The site on this Burkholderia Nudix hydrolase mixes very different kinds of chemistry. Arginines and histidines, which call for polar partners, lie beside proline, valine, phenylalanine and methionine, and much of this surface is carried on loops and strands. A binder has to cover nonpolar groups without leaving their polar neighbours stripped of water and unpaired.

Target sequence: MYCVKCGQPMSRRIPDGDGRARDVCEGCGFIHYENPRSVVGTVPQLGDCIILCRRAIAPRRGYWTLPAGFLETGETTEEGAARETREEAGVEVQVGELFSVVNVVHVHHVYLFYLGVAQSSQLVPGIESLEARIVSASEVPWDEIAFPAVTYTLKRFFADREAGCIASGQFRVHSTSLSMSFVE

Starting minibinder, 72 residues: SRERALLEKAKAIAAKGDGALREFLRTLSADPELRDHAIDMAYKLFYNPKSGVTEEEKEVLVKVMDFFSEEI

A model of the two together, with the target as the first chain:
Amino acid sequence: MYCVKCGQPMSRRIPDGDGRARDVCEGCGFIHYENPRSVVGTVPQLGDCIILCRRAIAPRRGYWTLPAGFLETGETTEEGAARETREEAGVEVQVGELFSVVNVVHVHHVYLFYLGVAQSSQLVPGIESLEARIVSASEVPWDEIAFPAVTYTLKRFFADREAGCIASGQFRVHSTSLSMSFVE
Amino acid sequence: SRERALLEKAKAIAAKGDGALREFLRTLSADPELRDHAIDMAYKLFYNPKSGVTEEEKEVLVKVMDFFSEEI
Repeated sequence: MYCVKCGQPMSRRIPDGDGRARDVCEGCGFIHYENPRSVVGTVPQLGDCIILCRRAIAPRRGYWTLPAGFLETGETTEEGAARETREEAGVEVQVGELFSVVNVVHVHHVYLFYLGVAQSSQLVPGIESLEARIVSASEVPWDEIAFPAVTYTLKRFFADREAGCIASGQFRVHSTSLSMSFVE
Repeated sequence: SRERALLEKAKAIAAKGDGALREFLRTLSADPELRDHAIDMAYKLFYNPKSGVTEEEKEVLVKVMDFFSEEI
């Protein structure tokens, strides 16, 4: 790796006053800090159905997910969630409350999923989607869900909806951390 | 299997150090088809509870998945 500031080689070491190894420029001393990325998306509701997207890109090409992607600078997590839903499914969504937070530490991701109400049934899959589909709870392809963060979110969503908690707004944000084992 | 063969190769390279593994993965990334295939296989092995991967193998797979999460 080469320094973005001066172009000299970087080495992996613990900088003075730090507790973890970083890439440090051998020439100018620039320290490359690595931070987790936020993945933001929605559970886009349409009546008793939700909208899922089938991934056109790695990882997990051909598997189903909620519309989501990396948060960008200059937007809030709600704005990013709406933007990703528009980009991947071609639908405007009224963004509601934060529903789930899933820490996926081993790939440095934090997933934030908001409840959403789709403003149209006209879906337009984005470049990163092979297709977008309106599915009922019974139509969810559980064996083909791309990531455990999505499985976690959907299972909690349908459980809360069955209990009347989505309609009443009486739910707590569901939070978990996923480690090296999905079943933990 | 193809997934298992990739894992065995990554294990052998990782035994030489994380720098060697990162260099291998960087080389693999030069071919987008091979890159995407390797990413998908790593996720398949890591998230399948019946894959039979050891804790050591999971640590290698995490390094592979982490490397490609930085390449977006």

The binder meets the target through helix 3, helix 4 and its C-terminal loop. Each candidate is made from the current lead, initially the starting design, and compared with it. All structures are computed, and each verdict on binding is a prediction from a modelled interface, not a measurement.

## Candidate 1: E70A

E70A is predicted to be neutral. In the binder's terminal loop, E70 lies near the like charge of target E34. Alanine removes that pairing, and its backbone hydrogen-bonds to target R37. The repulsion probably costs little, and the swap is not kept.

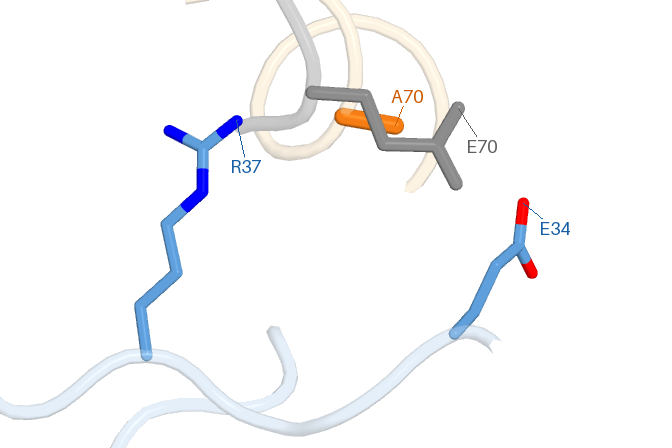
E70A near target E34 and R37, with the old side chain gray, the new one orange and target residues blue. Each close-up shows one of several predicted models, with close polar atoms joined by dashes; the text follows the consensus of the predictions, so the two can differ.

## Candidate 2: D36L+Y43T

With D36L+Y43T, the modelled interaction gets weaker. On helix 3 of the current lead, D36 forms a salt bridge with target R61, while Y43 rests against target P59, R60 and F147. The candidate cannot be placed reliably, so the lost charge, the lost ring or both may be responsible.

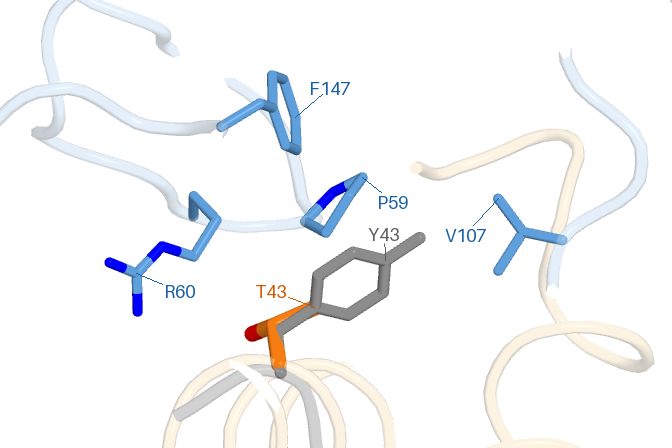
Y43T overlaid on the earlier design's pose, with target P59, R60, V107 and F147.

## Candidate 3: K58F

K58F is predicted to be deleterious. This helix 4 lysine only grazes target M180 and S181, and the phenylalanine variant has no dependable pose. Such slight contacts do not explain the loss, although a largely exposed position may prefer a charged side chain.

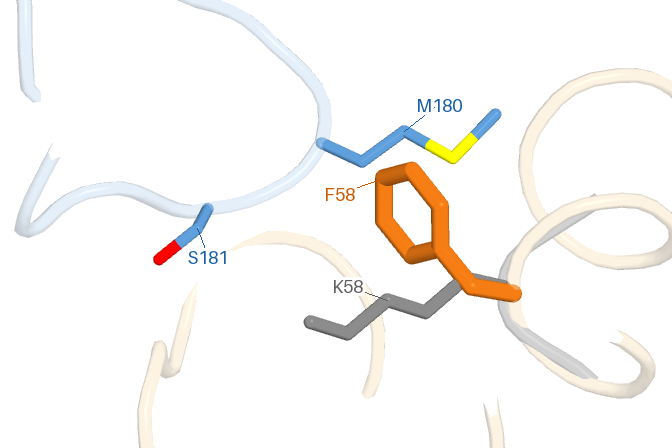
K58F overlaid on the earlier design's pose, beside target M180 and S181.

## Candidate 4: D36K+D66Y

The D36K+D66Y candidate is predicted to bind more weakly. Lysine would put a positive charge where binder D36 pairs with target R61. On helix 4, tyrosine adds bulk where D66 lightly touches target H106, V107 and H108. Repulsion and crowding are both plausible, but the pose is uncertain and neither swap is isolated.

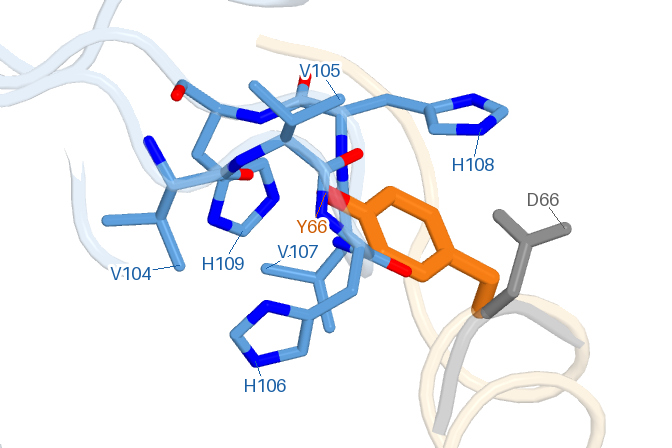
D66Y overlaid on the earlier design's pose, along target residues V104 to H109.

## Candidate 5: D40V

D40V weakens the modelled interaction. From helix 3, D40 touches target P59, hydrogen-bonds to the backbone of target R60 and forms a salt bridge with target R61. Valine's side chain can make neither polar bond, which is the likely cause, though its placement is unresolved.

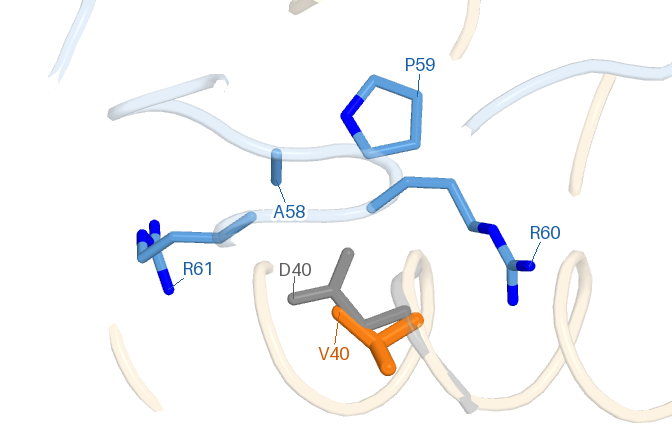
D40V overlaid on the earlier design's pose, with target A58, P59, R60 and R61.

## Candidate 6: I39M

Predicted binding is about the same with I39M. The helix 3 isoleucine lies against target P59, and the longer methionine reaches target A58 as well. The extra contact may be offset by the cost of ordering a flexible chain. Isoleucine stays.

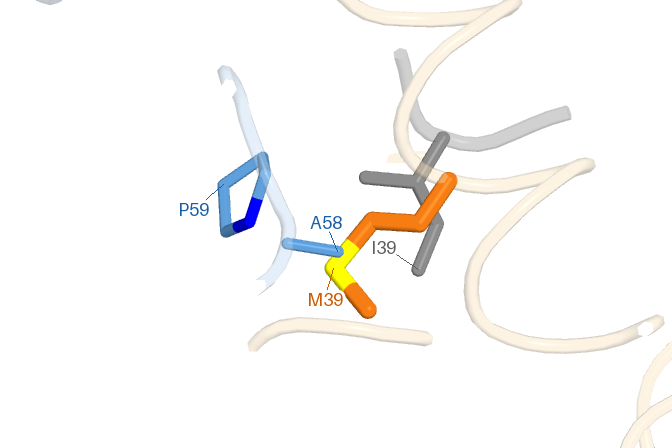
I39M beside target A58 and P59.

## Candidate 7: V62S+I72Y

Together, V62S+I72Y are predicted to be deleterious. V62 on helix 4 nestles against target H106 and M180, whereas the binder's terminal I72 only brushes target R37 and F70. Serine offers less nonpolar surface and tyrosine needs more room, but no trustworthy pose emerges and their effects cannot be separated.

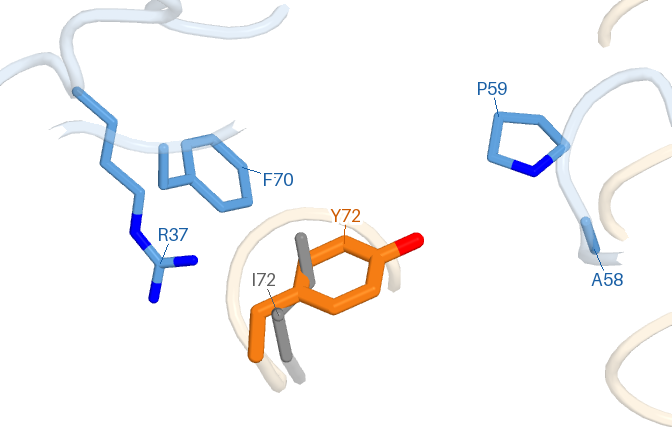
I72Y overlaid on the earlier design's pose, with target R37, A58, P59 and F70.

## Candidate 8: Y43V+K44W

Weaker binding is predicted for Y43V+K44W. On helix 3, valine is probably too short to cover target P59, R60 and F147 as tyrosine does, while tryptophan replaces a lysine that hardly meets target R60. Either swap could contribute, and the candidate's binding geometry is uncertain.

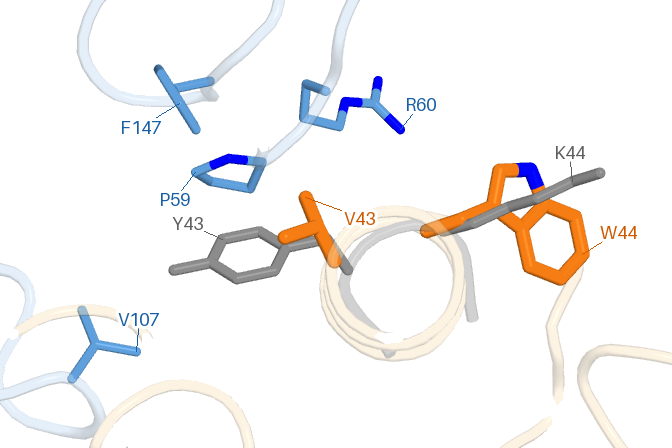
Y43V+K44W with target P59, R60, V107 and F147.

## Candidate 9: E71Y

With E71Y, the modelled interaction gets much stronger. In the binder's terminal loop, E71 has no lasting target contact, and even tyrosine only skims target A58, P59, F70 and H109.

The larger changes lie elsewhere. Binder I72 now leans on target V39 and makes a backbone hydrogen bond to target R55, and binder I39 reaches target A58. Meanwhile, binder D36 loses its salt bridge to target R61, and binder D40 its packing against target P59. The tyrosine seems to act indirectly, by settling the loop into a better position. This candidate becomes the current lead.

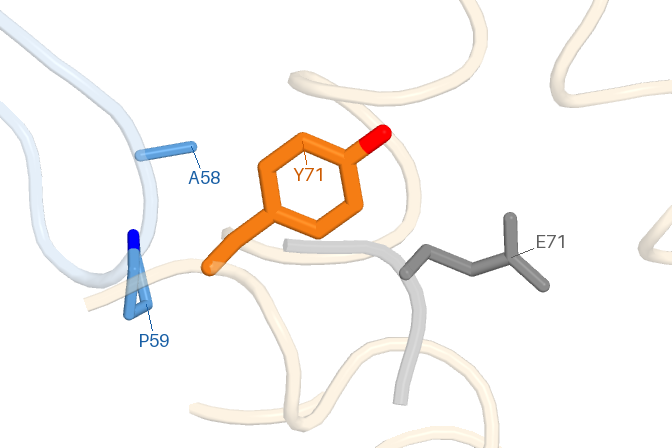
E71Y near target A58 and P59, with the old binder overlaid on the new pose.

## Candidate 10: E70G

E70G leaves predicted binding essentially unchanged. In the current lead, E70 lies against target R37 and forms a salt bridge with it. Glycine keeps only a faint touch on target R37 and F70, while binder I72 gains contact with target Y111. Loss and gain may cancel, and the current lead stands.

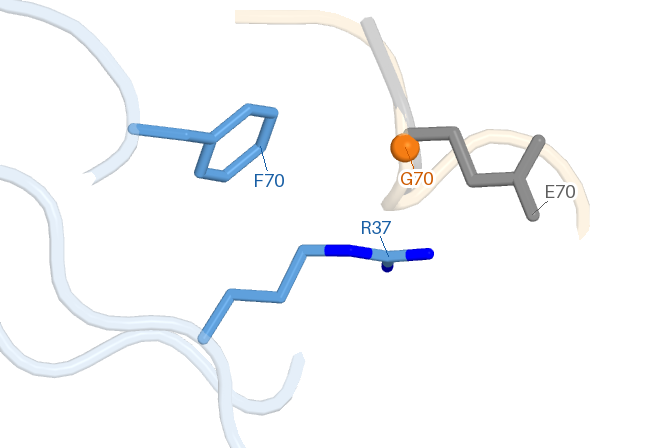
E70G beside target R37 and F70.

## Candidate 11: D66Q+E70G

The D66Q+E70G candidate is predicted to bind more tightly. Binder D66 hydrogen-bonds to target H108, whereas the longer, neutral glutamine lies against that histidine and bonds to the backbone of target H106. Glycine again gives up the salt bridge to target R37, and binder I72 adds contact with target G69. Since E70G alone is predicted to be neutral, glutamine probably supplies the gain, though the two may cooperate. Both swaps are carried forward.

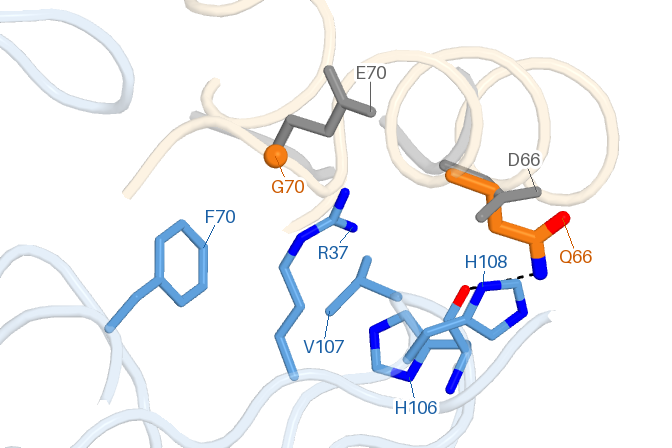
D66Q+E70G with target R37, F70, H106, V107 and H108.

## Candidate 12: K44N

K44N is predicted to be beneficial. On helix 3, lysine scarcely reaches target R60, but asparagine forms a hydrogen bond with it. An amide oxygen can accept a bond from arginine, and removing the nearby positive charge may also help. The swap joins the current lead.

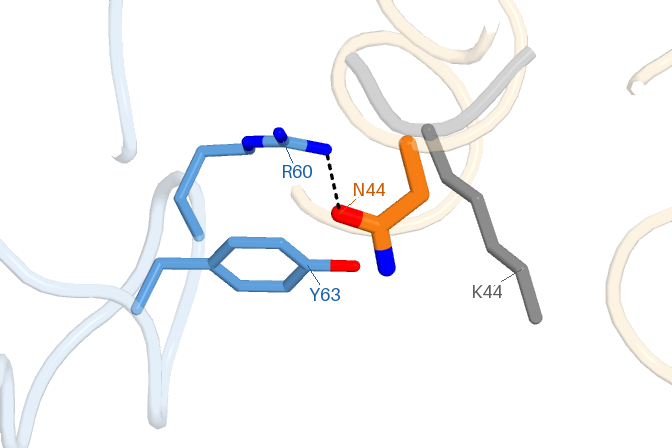
K44N near target R60 and Y63.

## Candidate 13: K58R

The modelled interaction holds steady with K58R. Arginine turns a glancing contact between helix 4 and target M180 into a hydrogen bond to that residue's backbone. Competition from water may leave such a peripheral bond with little value. Lysine is retained.

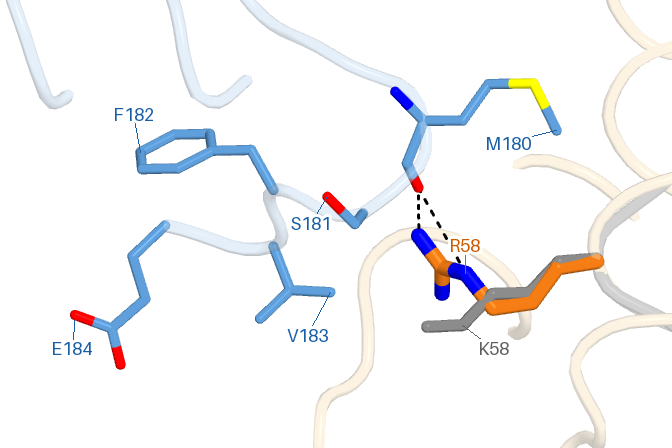
K58R along target residues M180 to E184.

## Candidate 14: I39K+N44Q

I39K+N44Q is predicted to be strongly deleterious. Lysine still lies against target A58 and P59, and glutamine hydrogen-bonds to target Y63 as well as R60. Binder D36 regains its salt bridge with target R61, but binder D40 loses both that bridge and its contact with target A58, and binder I72 leaves target V39. A positive charge on a nonpolar patch beside arginines could unsettle the interface, although neither swap is tested alone. Neither is kept.

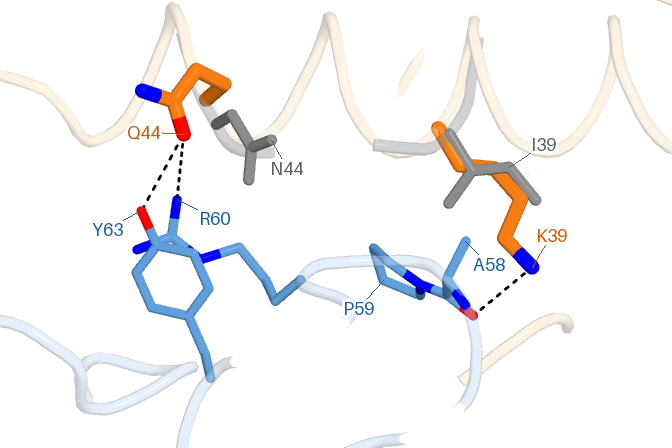
I39K+N44Q with target A58, P59, R60 and Y63.

## Candidate 15: Y47T

Y47T makes the modelled interaction much weaker. From helix 3, tyrosine hydrogen-bonds to target H106 and presses against target P148. Threonine does neither and touches target R60 instead. It too has a hydroxyl, so the ring's reach and surface appear to be what matter. Tyrosine stays.

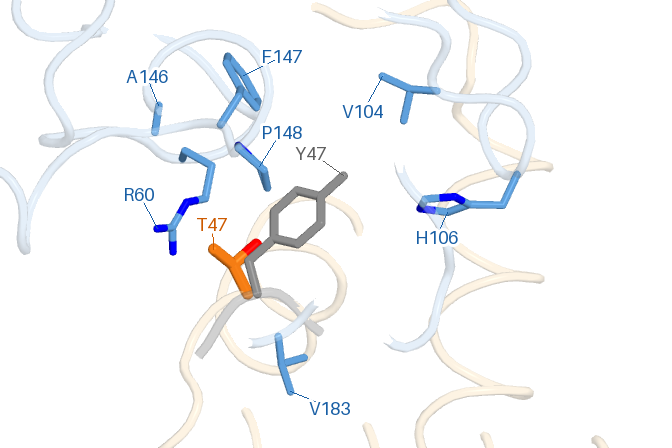
Y47T among target residues including R60, H106, F147 and P148.

## Candidate 16: I72K

The I72K candidate is predicted to bind more weakly. The binder's terminal isoleucine sits among target V39, G69, F70 and F147. Lysine keeps the backbone hydrogen bond to target R55 and adds salt bridges to target E88 and E128, but loses target V39 and F147. The new charge pairs apparently do not repay the lost nonpolar packing, and the swap is dropped.

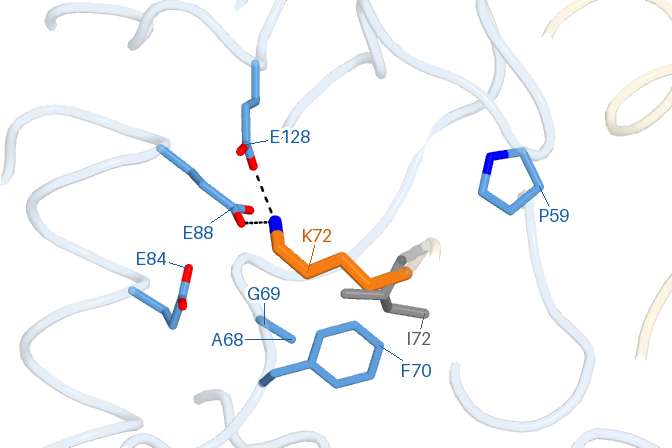
I72K among target residues including G69, F70, E88 and E128.

## What the predictions favor

The best design overall is candidate 12, which carries K44N+D66Q+E70G+E71Y and is predicted to bind far more tightly than the start, with a confidently modelled interface.

Final sequence: SRERALLEKAKAIAAKGDGALREFLRTLSADPELRDHAIDMAYNLFYNPKSGVTEEEKEVLVKVMQFFSGYI

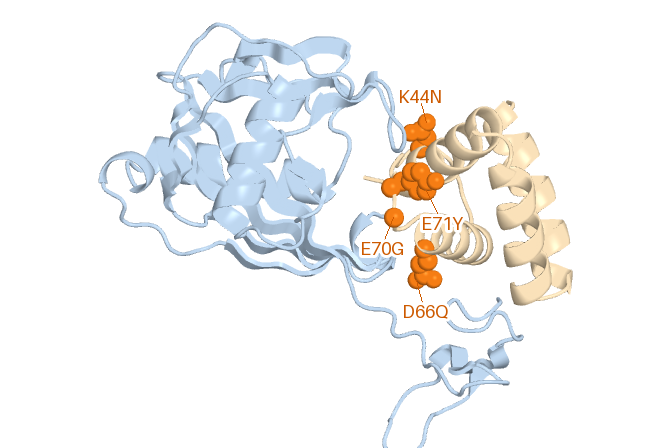
The whole final complex, with the target pale blue, the binder pale orange and side chains that differ from the start as orange spheres.

On binder helix 3, the predictions favor a nonpolar side chain at 39 against target A58 and P59, with aspartate at 40 and asparagine at 44 to engage target R60 and R61. Binder Y43 covers target P59, R60 and F147, while binder Y47 spans target H106 and P148. The evidence is firmer for Y47, since Y43 is only swapped in pairs.

On helix 4, nonpolar V62 and M65 meet target H106, M180 and V107, and glutamine is favored at 66, where it reaches the target backbone. In the terminal loop, the preference is for tyrosine at 71 and isoleucine at 72, while 70 tolerates small residues.

The predictions argue against removing the binder's carboxylate at 40, shortening its tyrosine at 47, or placing phenylalanine at 58 or lysine at 72 and possibly 39. They favor polar bonds that come with the nonpolar packing intact, since an extra hydrogen bond or salt bridge does not always strengthen the modelled interaction.